# Designing a minibinder against a DNA repair methyltransferase

A tyrosine on a helix is the only aromatic residue at the site considered here, among neighbors that range from isoleucines to lysines. It belongs to the target, methylated-DNA--[protein]-cysteine S-methyltransferase from Pseudomonadota.

Target sequence: MNHALEIITILGPIVIKSDGYAITSLNFGQIRSKTPQKTLPVLNEASKQLYSYFKNISFKFTVPINPSGTDFQLNVWNYLSNIPYGETKTYGAIANILNTSPRAIGAACSRNPILIVIPCHRVLGSNGNLGGFSGGSGINTKICLLKHENANQNLYLKQKS

Starting minibinder, 90 residues: MRFTLEEFDENEDEIAEVIRDYVRRKHPDKELTRIEAIPTPDEGPDAFIIQVFGRDKGSDDEEYLGLKIIFDPGQSLESFLEFVREQARR

Folding the sequences together gives this model.
């Protein structure tokens, strides 16, 4: 049973989808289904954890997730899920750990079905560069998430000095 | 002044009108019927979220629209209303 929750957040409206027991997607936008939505415990838990994420100076998501993807994508997303709040890794560092290329890591990040909870925003290019625009999230969204986490503060202060 | 549950109760009509504009723009097949403040005391004594209810145009049946509004508990009511208006225009 697939149901969705639309949440208006400081980053704009997001839609979280569930298979009944786990979160399967989190993306920006609105619910497009014309059928009535049903409250689900996992959607309520996800909304509570998002509230805590935006309120707190540190937070770790524990809501169950079930992203769909290739074995490689799942491996990358599992690694990303362990990058702590407020920390960042580079595409190159992750590529070395997972014995692949930085380009392959970037491609997997762009296919992340569960934004924020699988923290692809915590992956940067070398020297603090944002690594370009992710297809699933705008560069502005990545900046806002990093600002919220107080990660790589120099990223959004450089324009003055 | 931060946006409180008491301020929600005192200003529910104005808050509902701003949220109605969001629903009208983003969910044109639905109309707003009710909003509800849900306390979230784990996040603080005055922390809450807003749930949004509506119905299909032409229906008598109220439904939960699958819409919640998460906001910074430290926001003023005026800042919150401006935030929702901006989201409606995006």

Every complex described here is modeled, and every binding outcome is a prediction from those models rather than a measurement. Each candidate makes one or more swaps in the current lead, the best binder so far, and is compared with it.

Candidate 1. According to the model, aspartate in place of Glu43, valine in place of Leu65 and methionine in place of Phe83 together likely diminish binding. The first two sit in loops and the third in the binder's second helix. Neither this candidate nor the starting design can be placed reliably on the target, so contacts offer no explanation.

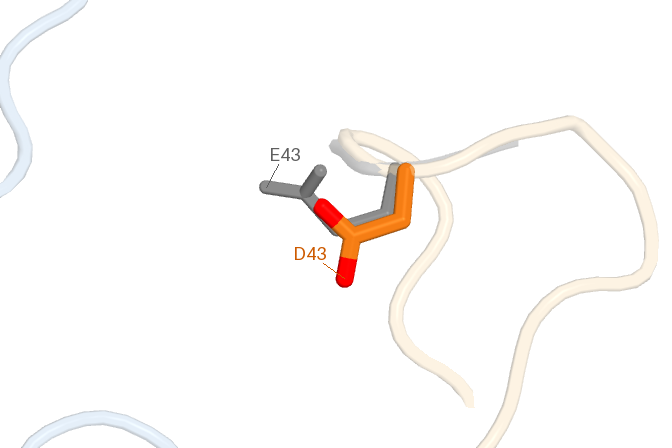
Aspartate in place of Glu43, with the old binder overlaid on the new pose; close-ups show old side chains gray, new ones orange and target residues blue, though none is near enough here. Here and below, any dashes link polar atoms that lie close in one sampled model; the text follows the consensus of the predictions, so the two can differ.

Candidate 2. Put tyrosine in place of Glu63, and the binder ends up weaker in the prediction. A loop trades a negative charge for an aromatic ring, but its position against the target is uncertain before and after. The starting design remains the current lead.

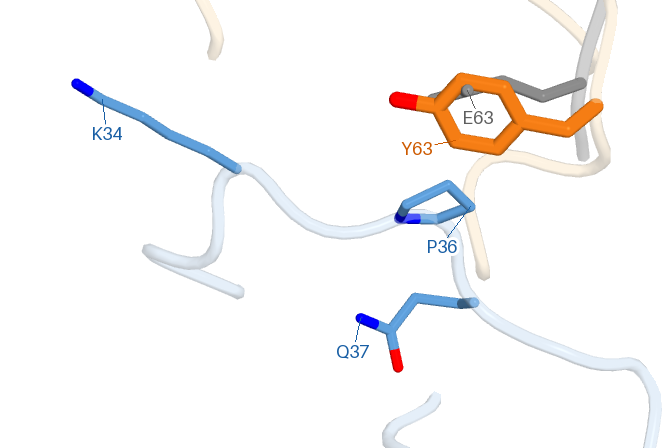
Tyrosine in place of Glu63, with target Lys34, Pro36 and Gln37.

Candidate 3. With alanine in place of Asp29, glutamine in place of Glu43 and aspartate in place of Ile49, predicted affinity stays about level. The binder's Gln43 now rests against target Lys48 and Tyr51, while its Ala29, in a loop, and Asp49, in the second strand, find no consistent partner. Having identifiable contacts brings no clear advantage, and the swaps are not kept.

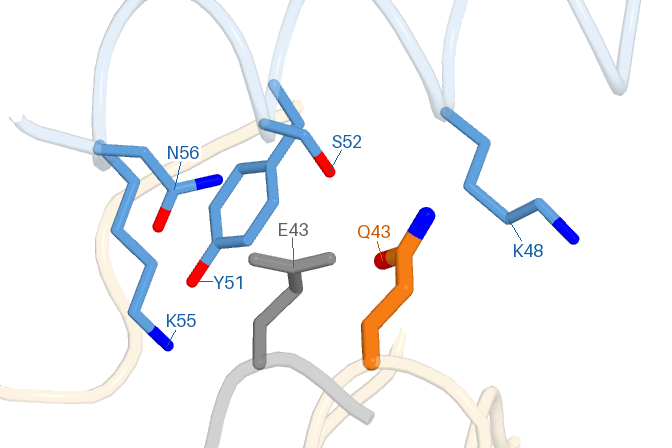
Glutamine in place of Glu43, with target Lys48, Tyr51, Ser52, Lys55 and Asn56.

Candidate 4. For arginine in place of Tyr64, the computed change in binding is a decrease. A flexible, positive side chain replaces a ring in a binder loop. With no dependable docking for either version, the cause stays open.

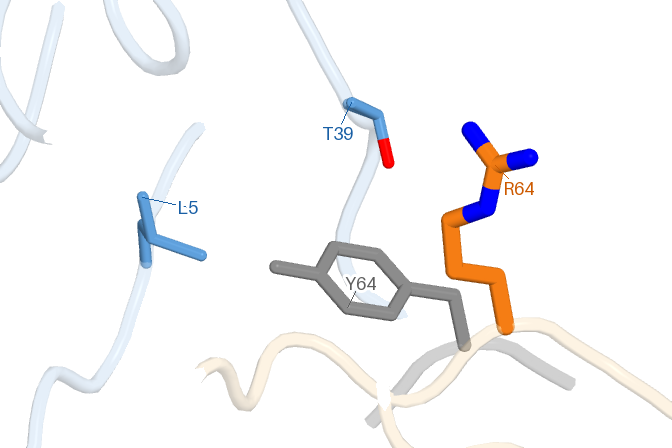
Arginine in place of Tyr64, with target Leu5 and Thr39.

Candidate 5. Given glutamine in place of Leu67, the model expects diminished binding. The swap makes a hydrophobic position in the binder's third strand polar, but the complex is again too uncertain to interpret. The starting design is still the current lead.

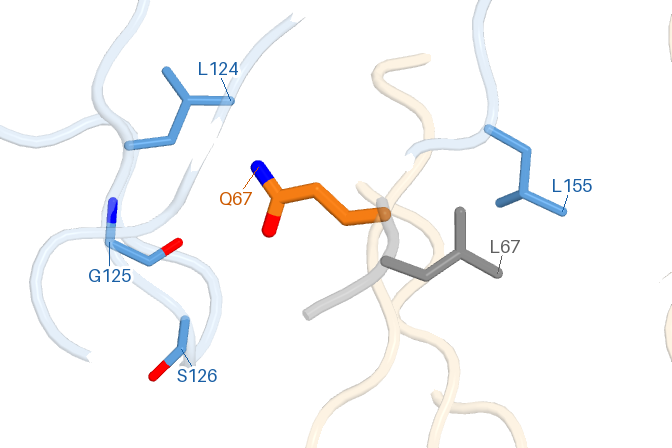
Glutamine in place of Leu67, with the old binder overlaid on the new pose beside target Leu124, Gly125, Ser126 and Leu155.

Candidate 6. The model indicates that histidine in place of Lys26, tyrosine in place of Glu63 and alanine in place of Phe71 likely enhance binding greatly. The previously unsettled binder now has a defined position. Its His26, in the first helix, lies against target Pro13 and Gln30 and hydrogen-bonds to the latter. Its Tyr63 meets target Pro36, a common pairing of aromatic and proline rings, while its Ala71, in the third strand, makes no lasting target contact. No single swap can take the credit, and Tyr63 alone was unfavorable in candidate 2. All three carry forward in the new lead.

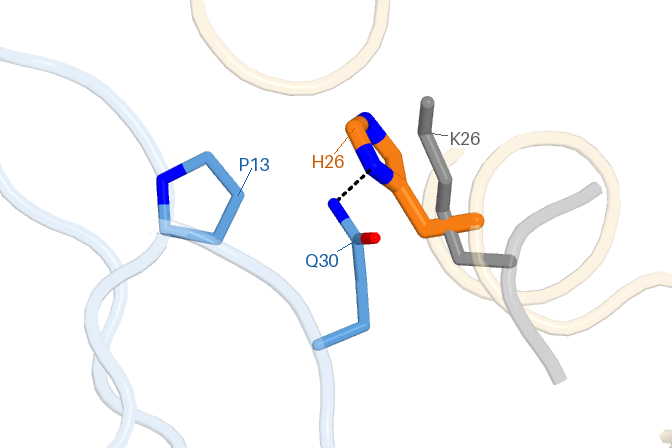
Histidine in place of Lys26, with target Pro13 and Gln30.

Candidate 7. Introduce glutamate in place of Asp21, glutamine in place of Leu67 and asparagine in place of Gln87, and predicted binding comes out far weaker. In the current lead, Leu67 lies against target Glu6 and Ile8, and Gln87 reaches from the second helix across target Ile8, Thr9 and Ile10 to hydrogen-bond with the Gly12 backbone. Binder Asp21 has no regular partner. After the swaps, the binder has no reliable placement. Lost hydrophobic cover at 67 or shorter reach at 87 could be responsible.

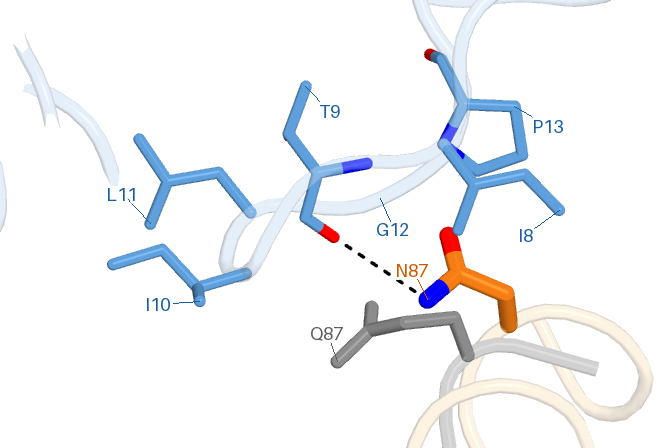
Asparagine in place of Gln87, with the target stretch from Ile8 to Pro13.

Candidate 8. With histidine in place of Phe48, modeled affinity falls below that of the current lead. Neither side chain at this second-strand position holds a target contact, so the effect is presumably indirect. Binder Glu43 shifts from target Lys48 to Tyr51, and binder Asp72 loses its hydrogen bond and packing with that tyrosine. Binder Lys68 gains contact with target Ile7 and a backbone hydrogen bond with Ile8, apparently too little to compensate.

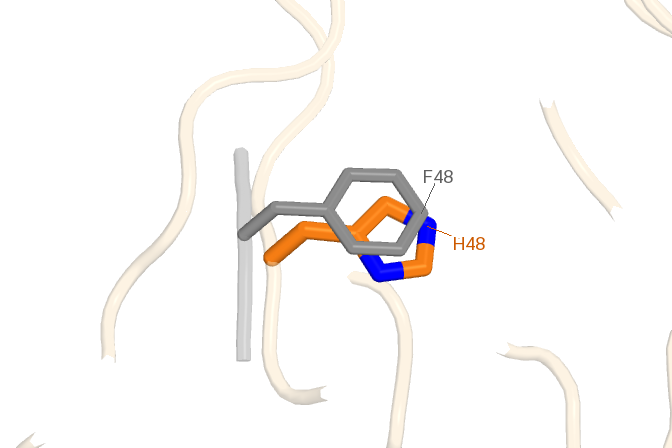
Histidine in place of Phe48, with no target residue near enough to show.

Candidate 9. For glycine in place of Lys68 and leucine in place of both Ile69 and Ile70, the predicted change is a large decrease in binding. All three sit in the third strand. Gly68 keeps the backbone hydrogen bond with target Glu6 but gives up the lysine's packing with target Leu5 and hydrogen bonds to Asn44 and Ser47. Leu69 still meets target Ile8, whereas Leu70 keeps target Tyr51 and loses Ile7. Farther off, binder Gln87 loses its bond to target Gly12. Glycine is flexible and leucine favors strands less than isoleucine does, so the strand may be both less stable and less well packed.

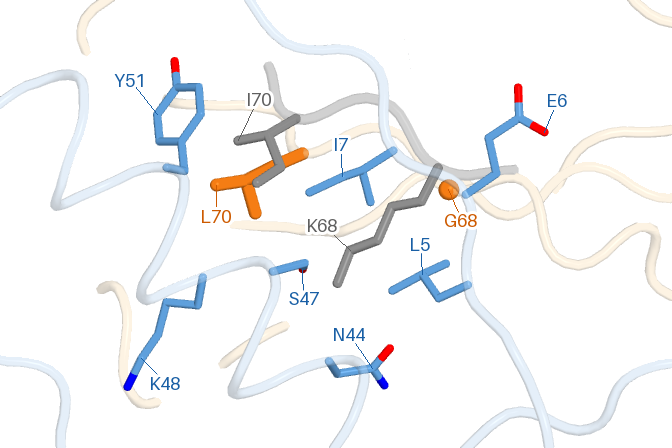
Glycine in place of Lys68 and leucine in place of Ile70, with target residues including Leu5, Glu6, Ile7 and Tyr51.

Candidate 10. Given isoleucine in place of Gln51 and arginine in place of both Lys68 and Gln87, the model expects much poorer binding. In the current lead, Gln51 only grazes target Thr39, while Lys68 and Gln87 engage the target stretch from Leu5 to Gly12. The candidate no longer docks convincingly. Bulky arginines may fit badly along that stretch, though the three effects cannot be separated.

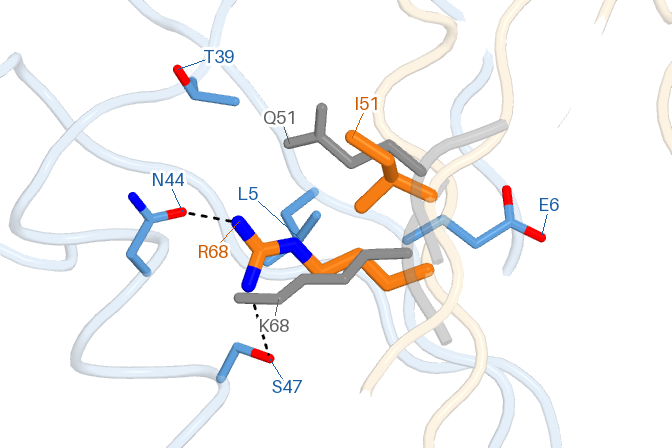
Arginine in place of Lys68 and isoleucine in place of Gln51, with target Leu5, Glu6, Thr39, Asn44 and Ser47.

Candidate 11. Going by the model, asparagine in place of Glu43 likely reduces binding. The glutamate rests against target Lys48, where its charge is complementary. The asparagine instead meets target Tyr51, hydrogen-bonds to Ser52 and makes a backbone hydrogen bond to Lys55. Meanwhile, binder Asp72 lets go of target Tyr51, and binder His26 loses its bond to target Gln30. The new local bonds seem to cost more elsewhere than they return, and candidate 6 remains the current lead.

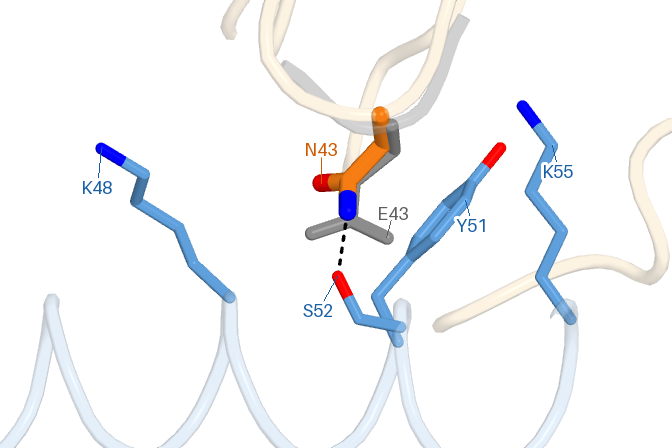
Asparagine in place of Glu43, with the old binder overlaid on the new pose beside target Lys48, Tyr51, Ser52 and Lys55.

Candidate 12. Put lysine in place of Glu43, asparagine in place of Leu67 and leucine in place of Arg90, and the binder is predicted to end up far weaker. Beforehand, its Arg90 hydrogen-bonds to the backbone of target Ile10 and leans on Leu11; afterward, no trustworthy arrangement emerges. Each swap is a plausible cause: leucine has no side-chain hydrogen-bond donor, asparagine offers target Ile8 little hydrophobic surface, and lysine brings a like charge toward target Lys48.

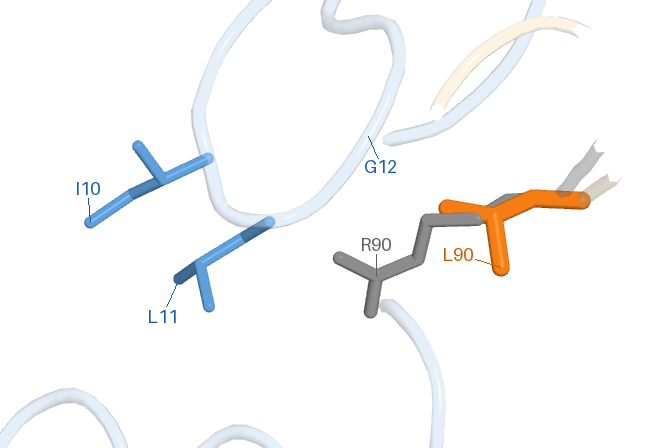
Leucine in place of Arg90, with the candidate overlaid on the earlier pose beside target Ile10, Leu11 and Gly12.

Candidate 13. With glutamine in place of His27, phenylalanine in place of Tyr64 and glutamine in place of Val84, computed affinity is roughly retained. Binder position 27 loses its hydrogen bond to target Glu6 and its contact with Gln30. The ring at 64 moves from target Lys38 and Thr39 to Leu5 and Thr39, and position 84 only brushes target Ile8 either way. Elsewhere, binder His26 and Asp72 lose hydrogen bonds, while Ala47 and Ile49 reach target Tyr51 and binder Lys68 gains a backbone bond with target Ile8. Gains and losses may cancel, and the swaps are not adopted.

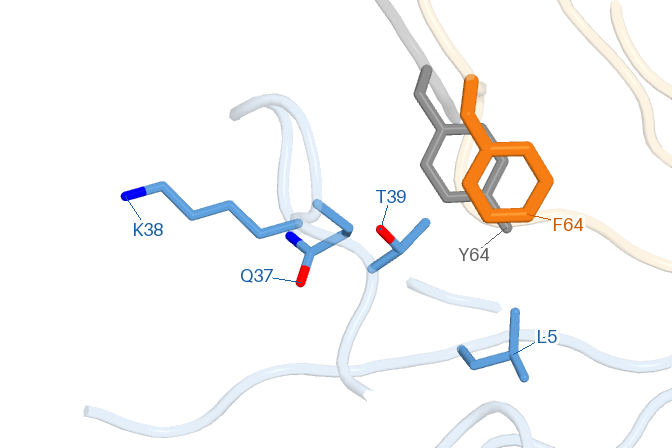
Phenylalanine in place of Tyr64, with target Leu5, Gln37, Lys38 and Thr39.

Candidate 14. For valine in place of Lys68, the computed change in binding is a large increase. Valine gives up the lysine's hydrogen bonds to target Asn44 and Ser47, but it packs with Ile7 as well as Leu5, and its backbone pairs with target Ile8 as well as Glu6. Being hydrophobic and branched at the beta carbon, valine probably suits both the strand shape and these nonpolar neighbors. The added backbone bond is unlikely to be the whole story, since candidates 8 and 13 also have it. Among other shifts, binder Gln51 gains a hydrogen bond to target Thr39, and binder Gln87 loses its bond to target Gly12. This candidate becomes the current lead.

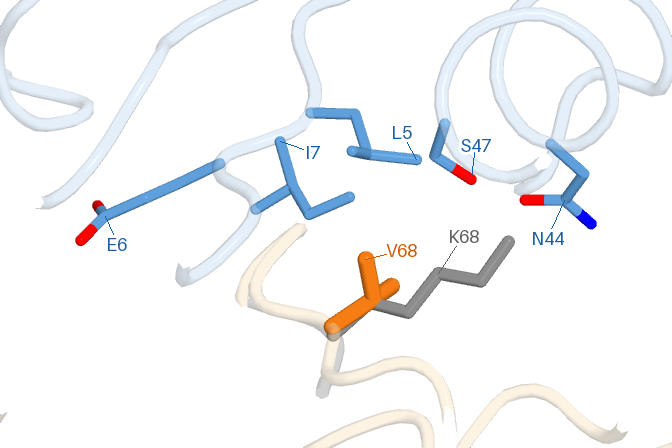
Valine in place of Lys68, with target Leu5, Glu6, Ile7, Asn44 and Ser47.

Candidate 15. Given glutamate in place of Tyr63, phenylalanine in place of Tyr64 and serine in place of Val68, the model expects weaker binding. Glu63 still touches target Pro36. Phe64 keeps the packing along target Gln37 to Thr39 and adds Leu5, but lacks the backbone hydrogen bond with Gln37. Ser68 preserves the backbone pairing yet loses target Ile7. That fits the idea that nonpolar packing at 68 matters, although the loop swaps may share the blame.

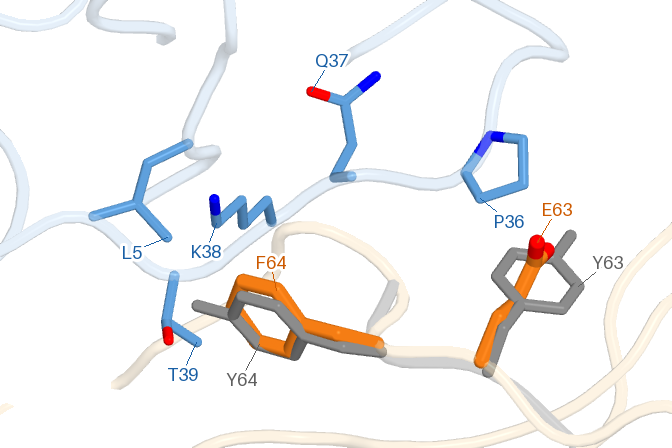
Phenylalanine in place of Tyr64 and glutamate in place of Tyr63, with target Leu5 and Pro36 through Thr39.

Candidate 16. By the model's account, glutamine in place of Leu67 likely weakens binding sharply. The leucine lies against target Glu6 and Ile8, and with glutamine the binder has no well-defined position. This isolates a swap that was bundled with others in candidate 7, and agrees in direction with candidate 5. A polar amide is probably a poor substitute for leucine's hydrocarbon beside target Ile8.

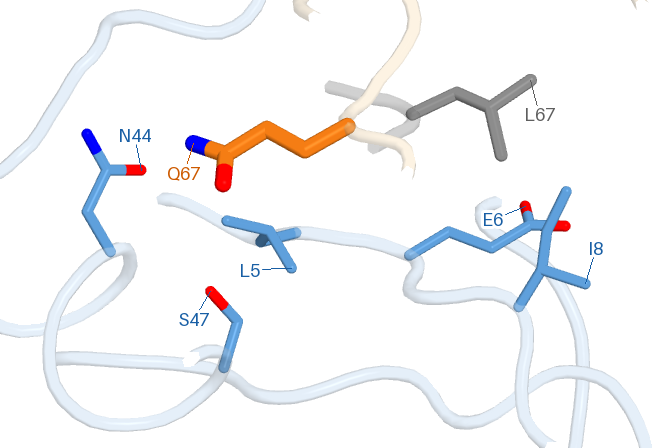
Glutamine in place of Leu67, with the candidate overlaid on the earlier pose beside target Leu5, Glu6, Ile8, Asn44 and Ser47.

Candidate 17. Bring in threonine in place of Tyr64, valine in place of Ile69 and glutamate in place of Asp72, and modeled binding ends up far weaker. In the current lead, Tyr64 lies along target Gln37 to Thr39, Ile69 covers target Ile8, and Asp72 hydrogen-bonds to target Tyr51 and forms a salt bridge with Lys55. The candidate cannot be placed with any certainty. Smaller side chains at 64 and 69 may sacrifice packing, and the longer acid may overshoot its partners, but none is tested alone.

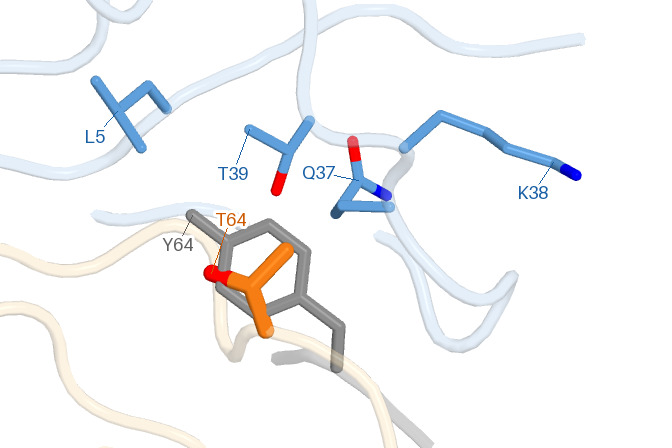
Threonine in place of Tyr64, with target Leu5, Gln37, Lys38 and Thr39.

The best design overall is candidate 14, which differs from the start by His26, Tyr63, Val68 and Ala71. It is predicted to bind far better than the starting design, and its interface is modeled with confidence.

Final sequence: MRFTLEEFDENEDEIAEVIRDYVRRHHPDKELTRIEAIPTPDEGPDAFIIQVFGRDKGSDDEYYLGLVIIADPGQSLESFLEFVREQARR

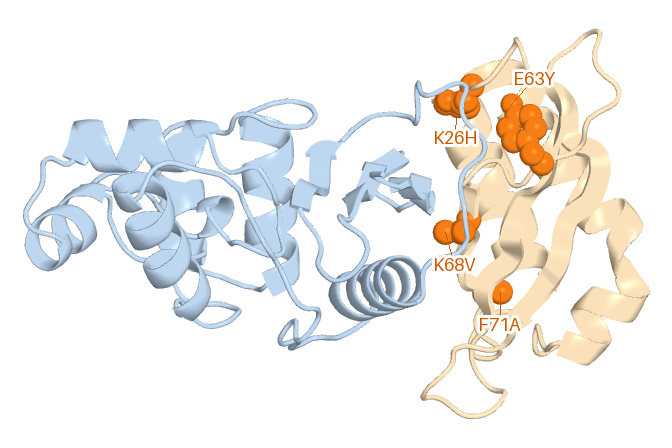
The whole final complex, with the target pale blue, the binder pale orange and side chains that differ from the start as orange spheres.

Above all, the predictions favor a binder strand that pairs with the backbone of target Glu6 and Ile8 and covers the nearby nonpolar side chains. Binder Leu67 and Ile69 meet target Ile8, Val68 meets target Leu5 and Ile7, and Ile70 spans target Ile7, Ser47 and Tyr51. The clearest evidence, from single swaps, is for leucine at 67 and a compact, branched hydrophobic residue at 68.

Around that strand, the favored design sets aromatic rings at 63 and 64 against the target loop from Pro36 to Thr39. Acidic residues at 43 and 72 face the target helix bearing Lys48, Tyr51 and Lys55. Binder Tyr22 and His27 hydrogen-bond to target Glu6, and His26 to target Gln30, while binder Phe83, Gln87 and Arg90 cover target Ile8 through Leu11. Most of these preferences are less certain, because they rest on grouped swaps or on contacts alone.

The predictions argue against polar side chains at 67 and, on evidence from grouped swaps, against glycine, serine or arginine at 68. They also discourage histidine at binder position 48 and asparagine at 43, both of which add some contacts while separating binder Asp72 from target Tyr51.